# Side-chain swaps at a nanobody interface with the DisA DAC domain

The target is the DAC domain of the DNA integrity scanning protein DisA from *Clostridium botulinum*: DKELMNILKIMAPGTPLREGLENILRAKTGGLLILGDSDQILKLVDGGFKINSEYSPSYVYELAKMDGSIVLSSDLKKILCANAQLIPDSSIPTFETGTRHRTADRVAKQTGAIVIAISQRRNIITVYKGGIKYVLRDS

The starting binder is a nanobody: QLQLVESGGGLVQAGGSLRLSCTASGSTYIMGWFRQGPGKEREFVASIVTSSGETYYVDSVKGRFTISRDNAKNTLYLQMNSLKSEDTAVYYCAALTRSGRTVHFHWGKGTRVTVSS

The predicted pose of the binder on its target:
């Protein structure tokens, strides 16, 4: 399945993205990240700090300490903003129970983007795309 | 929890061959191999869909590596021929399991392959 293989490739341990996600998990701060900068994505982004820096696992680790979300460019090479609210259409159904995960599921359904929720409480990383939930085991 | 145990790594001369194995403790949806060379990011090598047997390869290994699976033994293989020094890496087995709309990713601890010139 082509979509599953793509997610496996970008989320594999040892990739820069996965290293950043694991750093956030180990920091026990939680996190919410959206991958993409299409107009549909950016219109759901409210507030936050404009970053426009190169992606780095250490930068995203520090930025995740703030509330809100981190927006990465579509090619995963830049951090566009941090501390932003994602405001999806609340009528989009979701079976998730926590606010962060409910937001992630809705945004992914609404925009088609990959959205990543990190739960320090459960010590897991969850990826939402195409109505599918991809649960990454902590390494 | 699904367990993935790799074996078959070792030291081999350039031009040589090596066969890696990975045994899964349960049912899988997709299995594959990744590798991480010294100072490099982990990269995809090959995968196989458990039910259909459909395979995918990164371009750099096409024609040299063959991924296959023994369904009865729940074991994944990577036959590596015509090895080059750039194939030196720790090779990791990966598997996806699926329950409805939820997919879980699983990773082995890796097996080291060193290709000497």
């Amino acid at each position: 399945d082509k979509e599953l293989m793509n997610i496996l490739k970008i989320m594999a341990p040892g990739t820069p993205l996965r290293e950043g996600l694991e750093n956030i998990l180990r920091a026990k701060t939680g996190g919410l990240l959206i991958l993409g900068d299409s107009d549909q994505i950016l219109k759901l982004v409210d507030g936050g700090f404009k970053i426009n820096s190169e992606y780095s696992p250490s930068y995203v680790y520090e930025l995740a300490k703030m509330d809100g979300s981190i927006v990465l460019s579509s090619d995963l090479k830049k951090i566009l903003c941090a501390n932003a609210q994602l405001i999806p259409d609340s009528s989009i159904p979701t079976f998730e129970t926590g606010t962060r995960h409910r937001t992630a599921d809705r945004v992914a359904k609404q925009t088609g983007a990959i959205v990543i929720a990190i739960s320090q409480r459960r010590n897991i990383i969850t990826v939402y795309k195409g109505g599918i939930k991809y649960v990454l085991r902590d390494s | 929890q699904l367990q993935l145990v790799e074996s078959g790594g070792g030291l081999v001369q350039a031009g040589g061959s090596l066969r890696l194995s990975c045994t899964a403790s349960g049912s899988t949806y997709i299995m594959g191999w990744f590798r991480q060379g010294p100072g490099k990011e982990r990269e995809f090598v090959a995968s196989i869909v458990t039910s259909s047997g459909e395979t995918y390869y990164v371009d750099s290994v096409k024609g040299r590596f063959t991924i296959s699976r023994d369904n009865a033994k729940n074991t994944l293989y990577l036959q590596m021929n015509s090895l080059k020094s750039e194939d030196t890496a720790v090779y990791y087995c990966a598997a996806l399991t699926r329950s409805g709309r939820t997919v879980h990713f699983h990773w082995g601890k890796g097996t080291r392959v060193t290709v000497s010139s």

The site combines a helical face bearing target Leu4, Met5 and Leu8, an adjoining loop around Pro13, and a strand from Ile132 to Leu136 that leads to Arg137. Binder framework residues Phe34, Arg42, Phe44 and Trp107 cover the helix and loop, while the third complementarity-determining region (CDR3) pairs with the strand through backbone hydrogen bonds. Numbering is sequential along each chain and follows no antibody scheme.

All structures and outcomes are computed rather than measured, so each verdict on binding is a prediction from a modeled interface. Every round modifies the best design so far, the incumbent, and is judged against it.

## Round 1: arginine 101 to glutamine, valine 103 to tryptophan

The variant underperforms the starting design in silico and is set aside. Binder Arg101 and Val103 originally pair with the target strand, with the valine resting against target Tyr134. The variant cannot be placed reliably. Tryptophan may be too bulky here, but its effect cannot be separated from the loss of arginine.

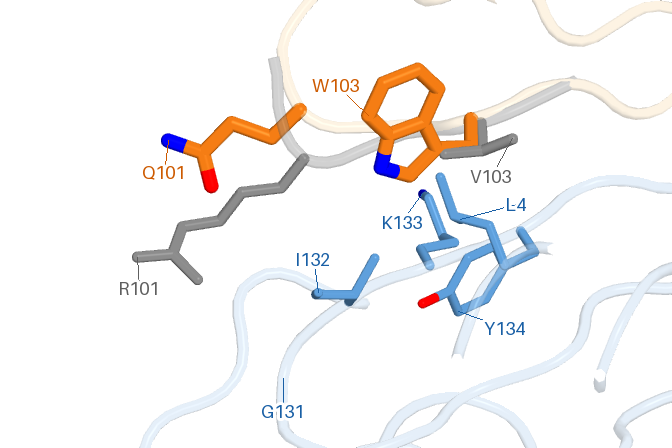
Arginine 101 to glutamine and valine 103 to tryptophan near target Lys133 and Tyr134, with old side chains gray, new ones orange and target residues blue. These views use one predicted model apiece and draw its polar contacts as dashes; only those that persist from model to model count as bonds in the text.

## Round 2: threonine 102 to isoleucine, phenylalanine 105 to leucine

This pair is far superior by the score, and both swaps enter the incumbent. Binder Leu105 keeps the phenylalanine's contacts with target Leu8, Tyr134 and Leu136, gives up Ile7, and extends the backbone pairing to Arg137. Binder residue 102 only grazes the strand in either form. The smaller leucine may let CDR3 settle between helix and strand, although neither swap is tested alone.

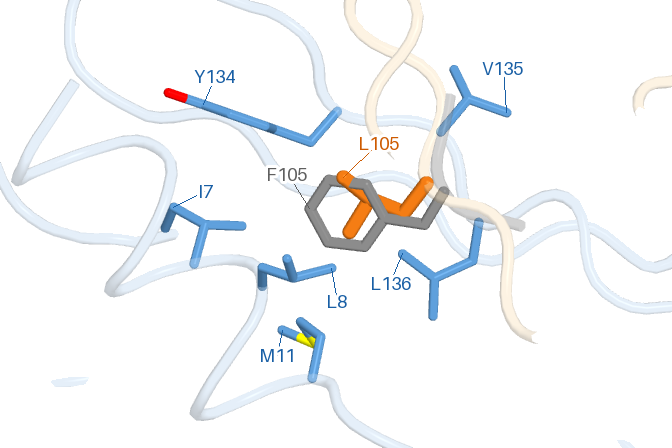
Phenylalanine 105 to leucine among target Ile7, Leu8, Tyr134 and Leu136.

## Round 3: serine 47 to tryptophan, isoleucine 102 to tyrosine

The combination is computed to be strongly unfavorable and is dropped. In the incumbent, Ser47, at the start of CDR2, touches target Met5, and Ile102 skims target Lys133 and Val135. With both side chains enlarged, no dependable complex emerges, so contacts cannot identify the cause.

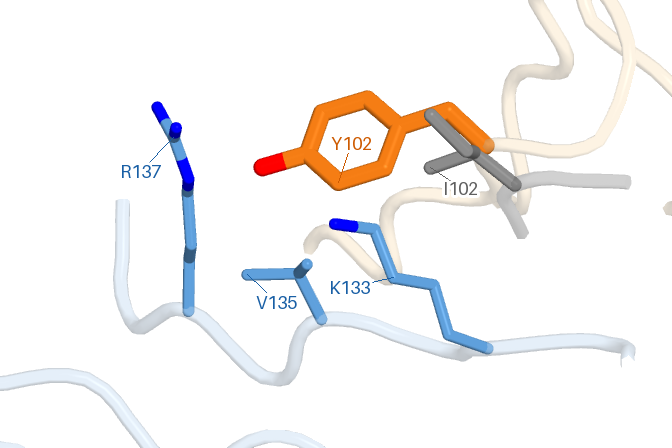
Isoleucine 102 to tyrosine beside target Lys133, Val135 and Arg137.

## Round 4: arginine 101 to aspartate, isoleucine 102 to glutamine

By the score, this design is far inferior to the incumbent. Binder Arg101 lies against target Phe95 and close to the similarly charged Lys109. An acid could in principle relieve that repulsion, yet the variant's placement is uncertain. Arginine's long side chain may matter more than the charge conflict, or the polar residue at 102 may be costly.

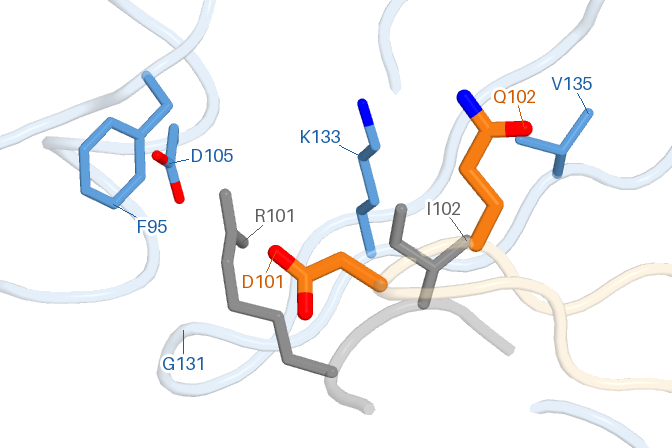
Arginine 101 to aspartate and isoleucine 102 to glutamine, with target Phe95, Lys133 and Val135.

## Round 5: serine 47 to tryptophan, histidine 106 to phenylalanine

These swaps outperform the incumbent in silico and are carried forward. Binder Trp47 reaches target Leu4 as well as Met5, and binder Tyr56 also meets that methionine. At the end of CDR3, Phe106 lies against target Arg137 as histidine did, perhaps offering a better aromatic face for the cation. Since Trp47 is tolerated here, Tyr102 becomes the likelier liability in round 3.

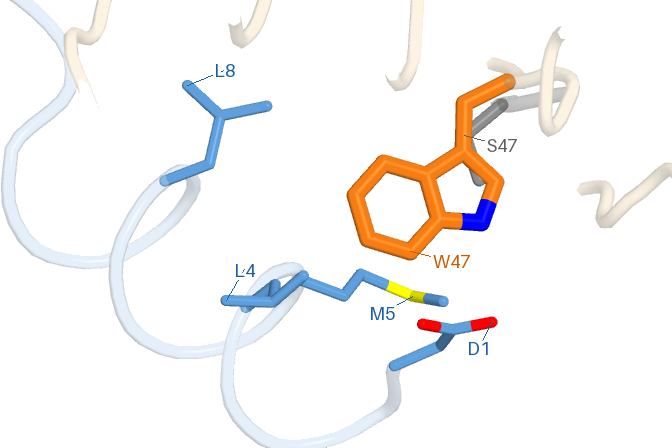
Serine 47 to tryptophan facing target Leu4, Met5 and Leu8.

## Round 6: valine 103 to asparagine, histidine 104 to tryptophan

The result is computed to be highly unfavorable, and the incumbent stays. Binder Asn103 preserves the strand pairing and adds a hydrogen bond to the backbone of target Lys133, but loses valine's contact with Ile132. Binder Trp104 touches the same residues as histidine. A polar group may suit the hydrophobic surroundings of 103 poorly, though binder Tyr29 also disengages from target Asp1 and Leu4.

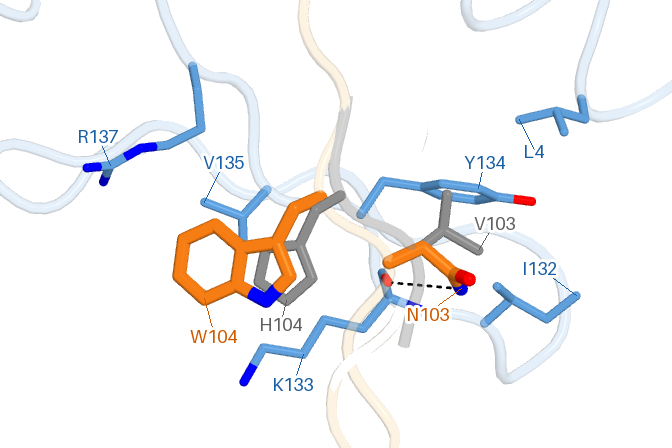
Valine 103 to asparagine and histidine 104 to tryptophan along target Ile132, Tyr134, Val135 and Arg137.

## Round 7: valine 49 to histidine, phenylalanine 106 to aspartate

In silico, the pair underperforms by a wide margin and is discarded. Binder position 49, in CDR2, has little contact before or after. Binder Asp106 forms no stable interaction with target Arg137 despite its complementary charge. The loss of phenylalanine's packing is a plausible cause.

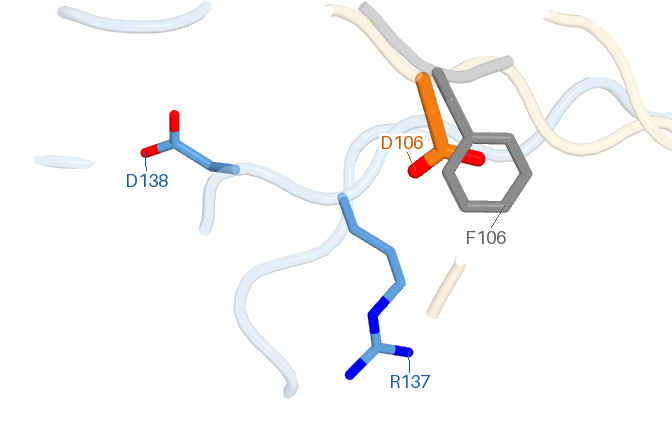
Phenylalanine 106 to aspartate near target Arg137 and Asp138.

## Round 8: isoleucine 30 to methionine, phenylalanine 106 to alanine

This variant is inferior by the score and is not kept. In CDR1, Met30 trades target Leu4 for Asp1 and Met5, while neighboring Tyr29 loses its hold on the target. Binder Ala106 no longer reaches target Arg137. Either disturbance could account for the decline.

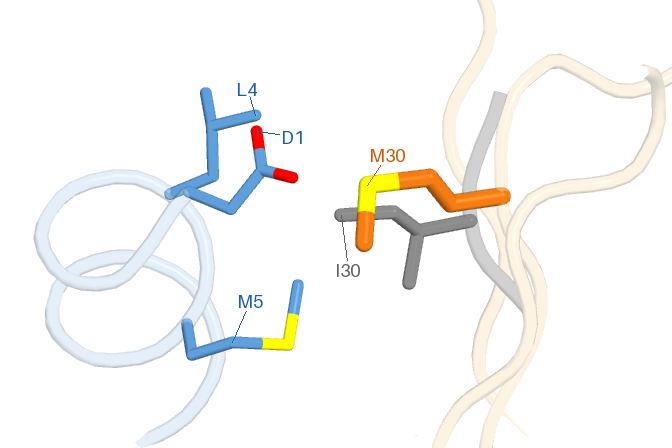
Isoleucine 30 to methionine beside target Asp1, Leu4 and Met5.

## Round 9: isoleucine 30 to phenylalanine, tryptophan 47 to leucine

The score is essentially level, leaving the incumbent in place. Binder Phe30 spreads from target Leu4 onto Asp1 and Met5, whereas binder Leu47 keeps Met5 but releases Leu4. Gains and losses on the helix may cancel, or both positions may simply be permissive.

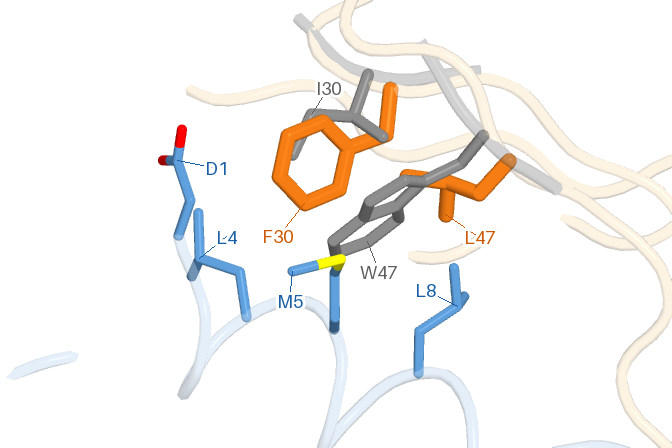
Isoleucine 30 to phenylalanine and tryptophan 47 to leucine around target Asp1, Leu4 and Met5.

## Round 10: arginine 101 to tryptophan, phenylalanine 106 to glutamine

Together these swaps underperform heavily in silico, and neither is retained. Binder Trp101 gains packing against target Phe95, Ile132 and Lys133, and binder Gln106 extends from target Arg137 to Asp138 and Ser139. Elsewhere, binder Tyr29 loses target Asp1 and Leu4, and binder Phe34 loses Ala12. The richer local contacts may come at the expense of fit on the helical side.

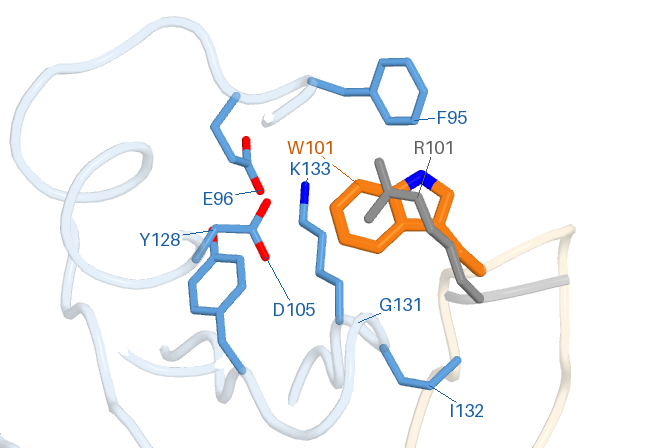
Arginine 101 to tryptophan with target Phe95, Ile132 and Lys133.

## Round 11: tryptophan 47 to serine, histidine 104 to glutamate

The change is computed to be favorable and gives a new incumbent. Binder Glu104 exchanges histidine's contact with target Val135 for a salt bridge with Arg137, against which it still packs. Restoring binder Ser47 leaves that position touching only target Met5. The charge pair is the likeliest benefit, although binder Arg42 also gains a backbone hydrogen bond with target Gly14.

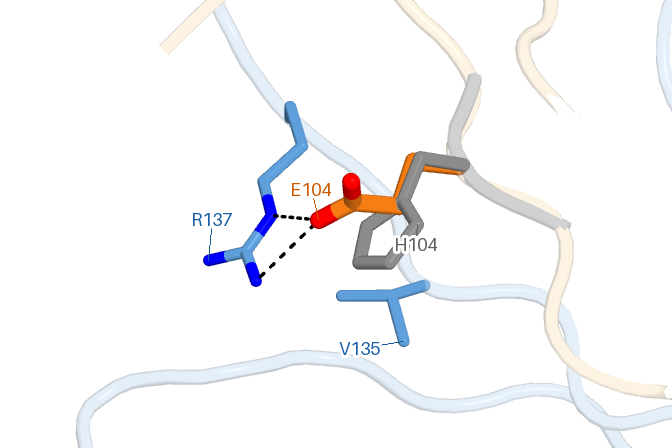
Histidine 104 to glutamate beside target Val135 and Arg137.

## Round 12: glutamate 104 to aspartate, phenylalanine 106 to histidine

The design is markedly inferior by the score, so the incumbent stands. Binder Asp104 keeps the salt bridge to target Arg137, and His106 still lies against that arginine. Binder Arg42 loses its backbone bond to target Gly14, but the contacts at the swapped positions do not explain so large a drop.

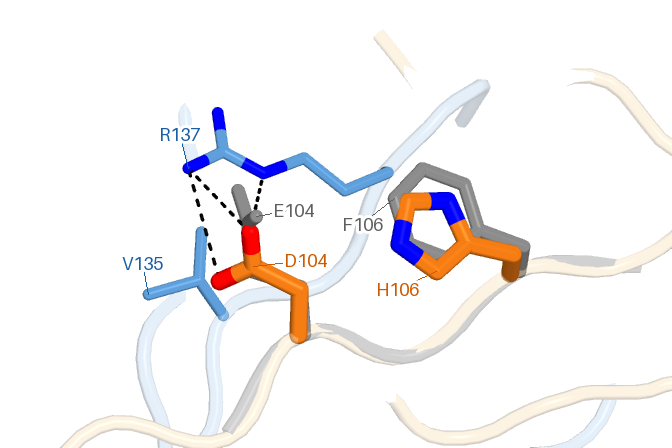
Glutamate 104 to aspartate and phenylalanine 106 to histidine, with target Val135 and Arg137.

## Round 13: tyrosine 29 to lysine, glutamate 104 to histidine

This pair slightly underperforms in silico and is not adopted. Binder Lys29 replaces a hydrogen bond to target Asp1 with a salt bridge, while binder His104 makes the opposite trade at target Arg137. The new charge pair may nearly compensate for the old one.

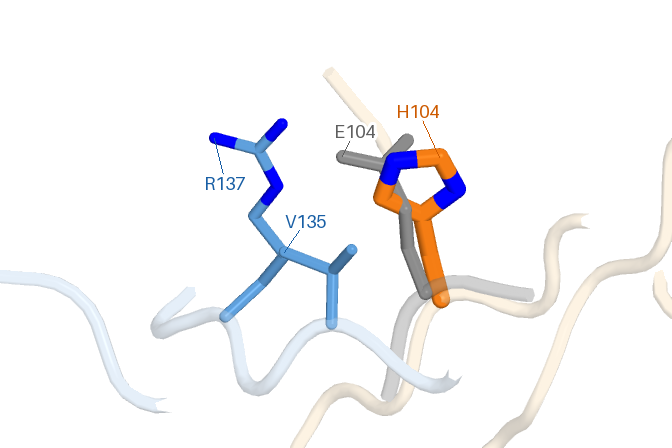
Glutamate 104 to histidine next to target Val135 and Arg137.

## Round 14: isoleucine 102 to valine, phenylalanine 106 to histidine

The swaps are computed to be unfavorable and are left behind. Binder Val102 remains peripheral and His106 still meets target Arg137, but binder Arg42 parts from target Gly14. Together with rounds 5 and 12, this suggests a preference for phenylalanine over histidine at 106, although a second swap accompanies each comparison.

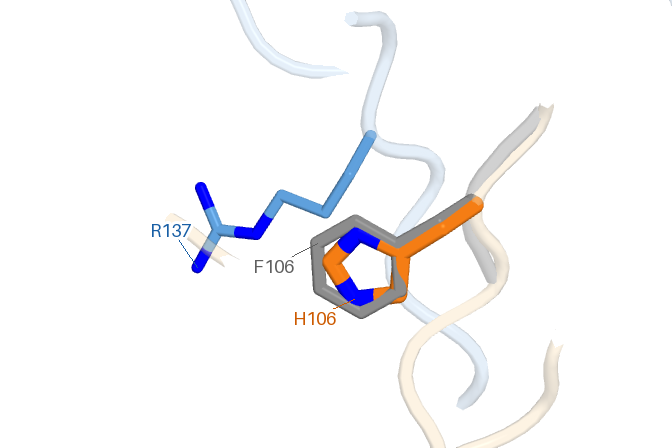
Phenylalanine 106 to histidine against target Arg137.

## Round 15: tyrosine 29 to arginine, arginine 98 to leucine

In silico, the variant roughly matches the incumbent, which is retained. Binder Arg29 forms a salt bridge with target Asp1 but gives up tyrosine's packing against Leu4, possibly an even exchange. In CDR3, position 98 goes from glancing contact to none that persists.

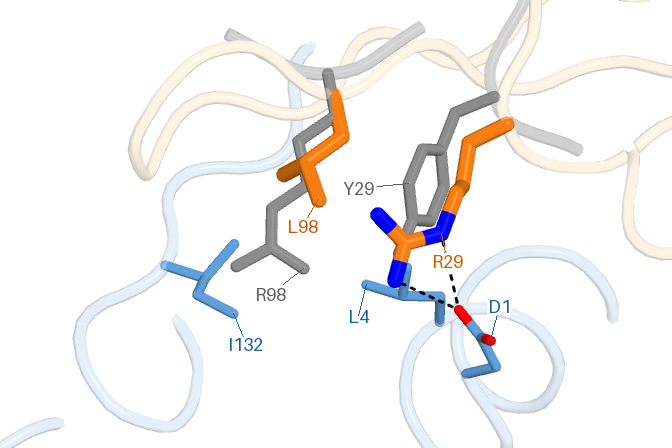
Tyrosine 29 to arginine and arginine 98 to leucine near target Asp1, Leu4 and Ile132.

## Round 16: isoleucine 30 to leucine, leucine 105 to tryptophan

The outcome is far inferior by the score, and both swaps are rejected. The nanobody adopts a different pose. Binder Trp105 leaves target Leu8 and Leu136 for Pro13, and its backbone pairing slides from Val135 and Arg137 to Arg137 and Ser139. Binder residue 30 moves from target Leu4 and Met5 to Ala12. The indole is probably too large for the space that leucine fills.

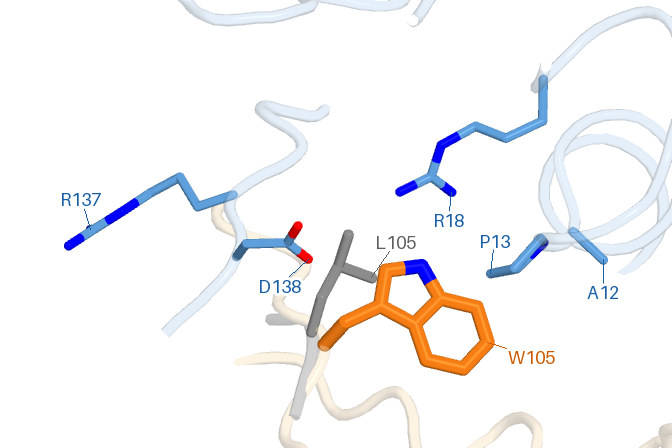
Leucine 105 to tryptophan near target Ala12, Pro13 and Arg137, with the old binder superposed on the new pose.

## The resulting design

The best design carries threonine 102 to isoleucine, histidine 104 to glutamate, phenylalanine 105 to leucine and histidine 106 to phenylalanine. It far outperforms the start in silico, and its interface is predicted with confidence.

Its sequence is: QLQLVESGGGLVQAGGSLRLSCTASGSTYIMGWFRQGPGKEREFVASIVTSSGETYYVDSVKGRFTISRDNAKNTLYLQMNSLKSEDTAVYYCAALTRSGRIVELFWGKGTRVTVSS

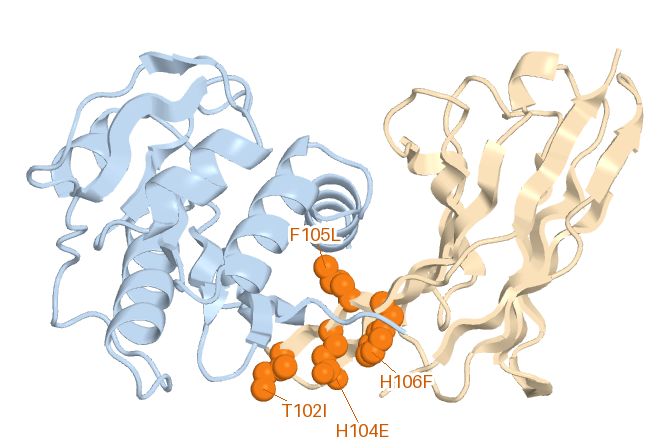
The final complex, with the target pale blue, the binder pale orange and side chains that differ from the start as orange spheres.

## What the target wants from a binder

The predictions favor a CDR3 that pairs with the target strand through binder positions 101, 103 and 105, with modest hydrophobic side chains at the latter two. Valine at 103 covers target Ile132 and Tyr134, and leucine at 105 bridges Leu8 and Leu136. Target Arg137 appears best served by glutamate at binder 104 and phenylalanine at 106. Binder Phe34, Arg42, Phe44 and Trp107 cover the helix and adjoining loop, though alternatives there remain untested.

Binder positions 29, 30 and 47 seem more tolerant. Because all swaps come in pairs, individual liabilities are inferred, but the predictions argue against tryptophan at 103 or 105, asparagine at 103, tyrosine or glutamine at 102, and giving up Arg101 or Phe106. They favor preserving the fit to helix and strand together over adding contacts at any one position.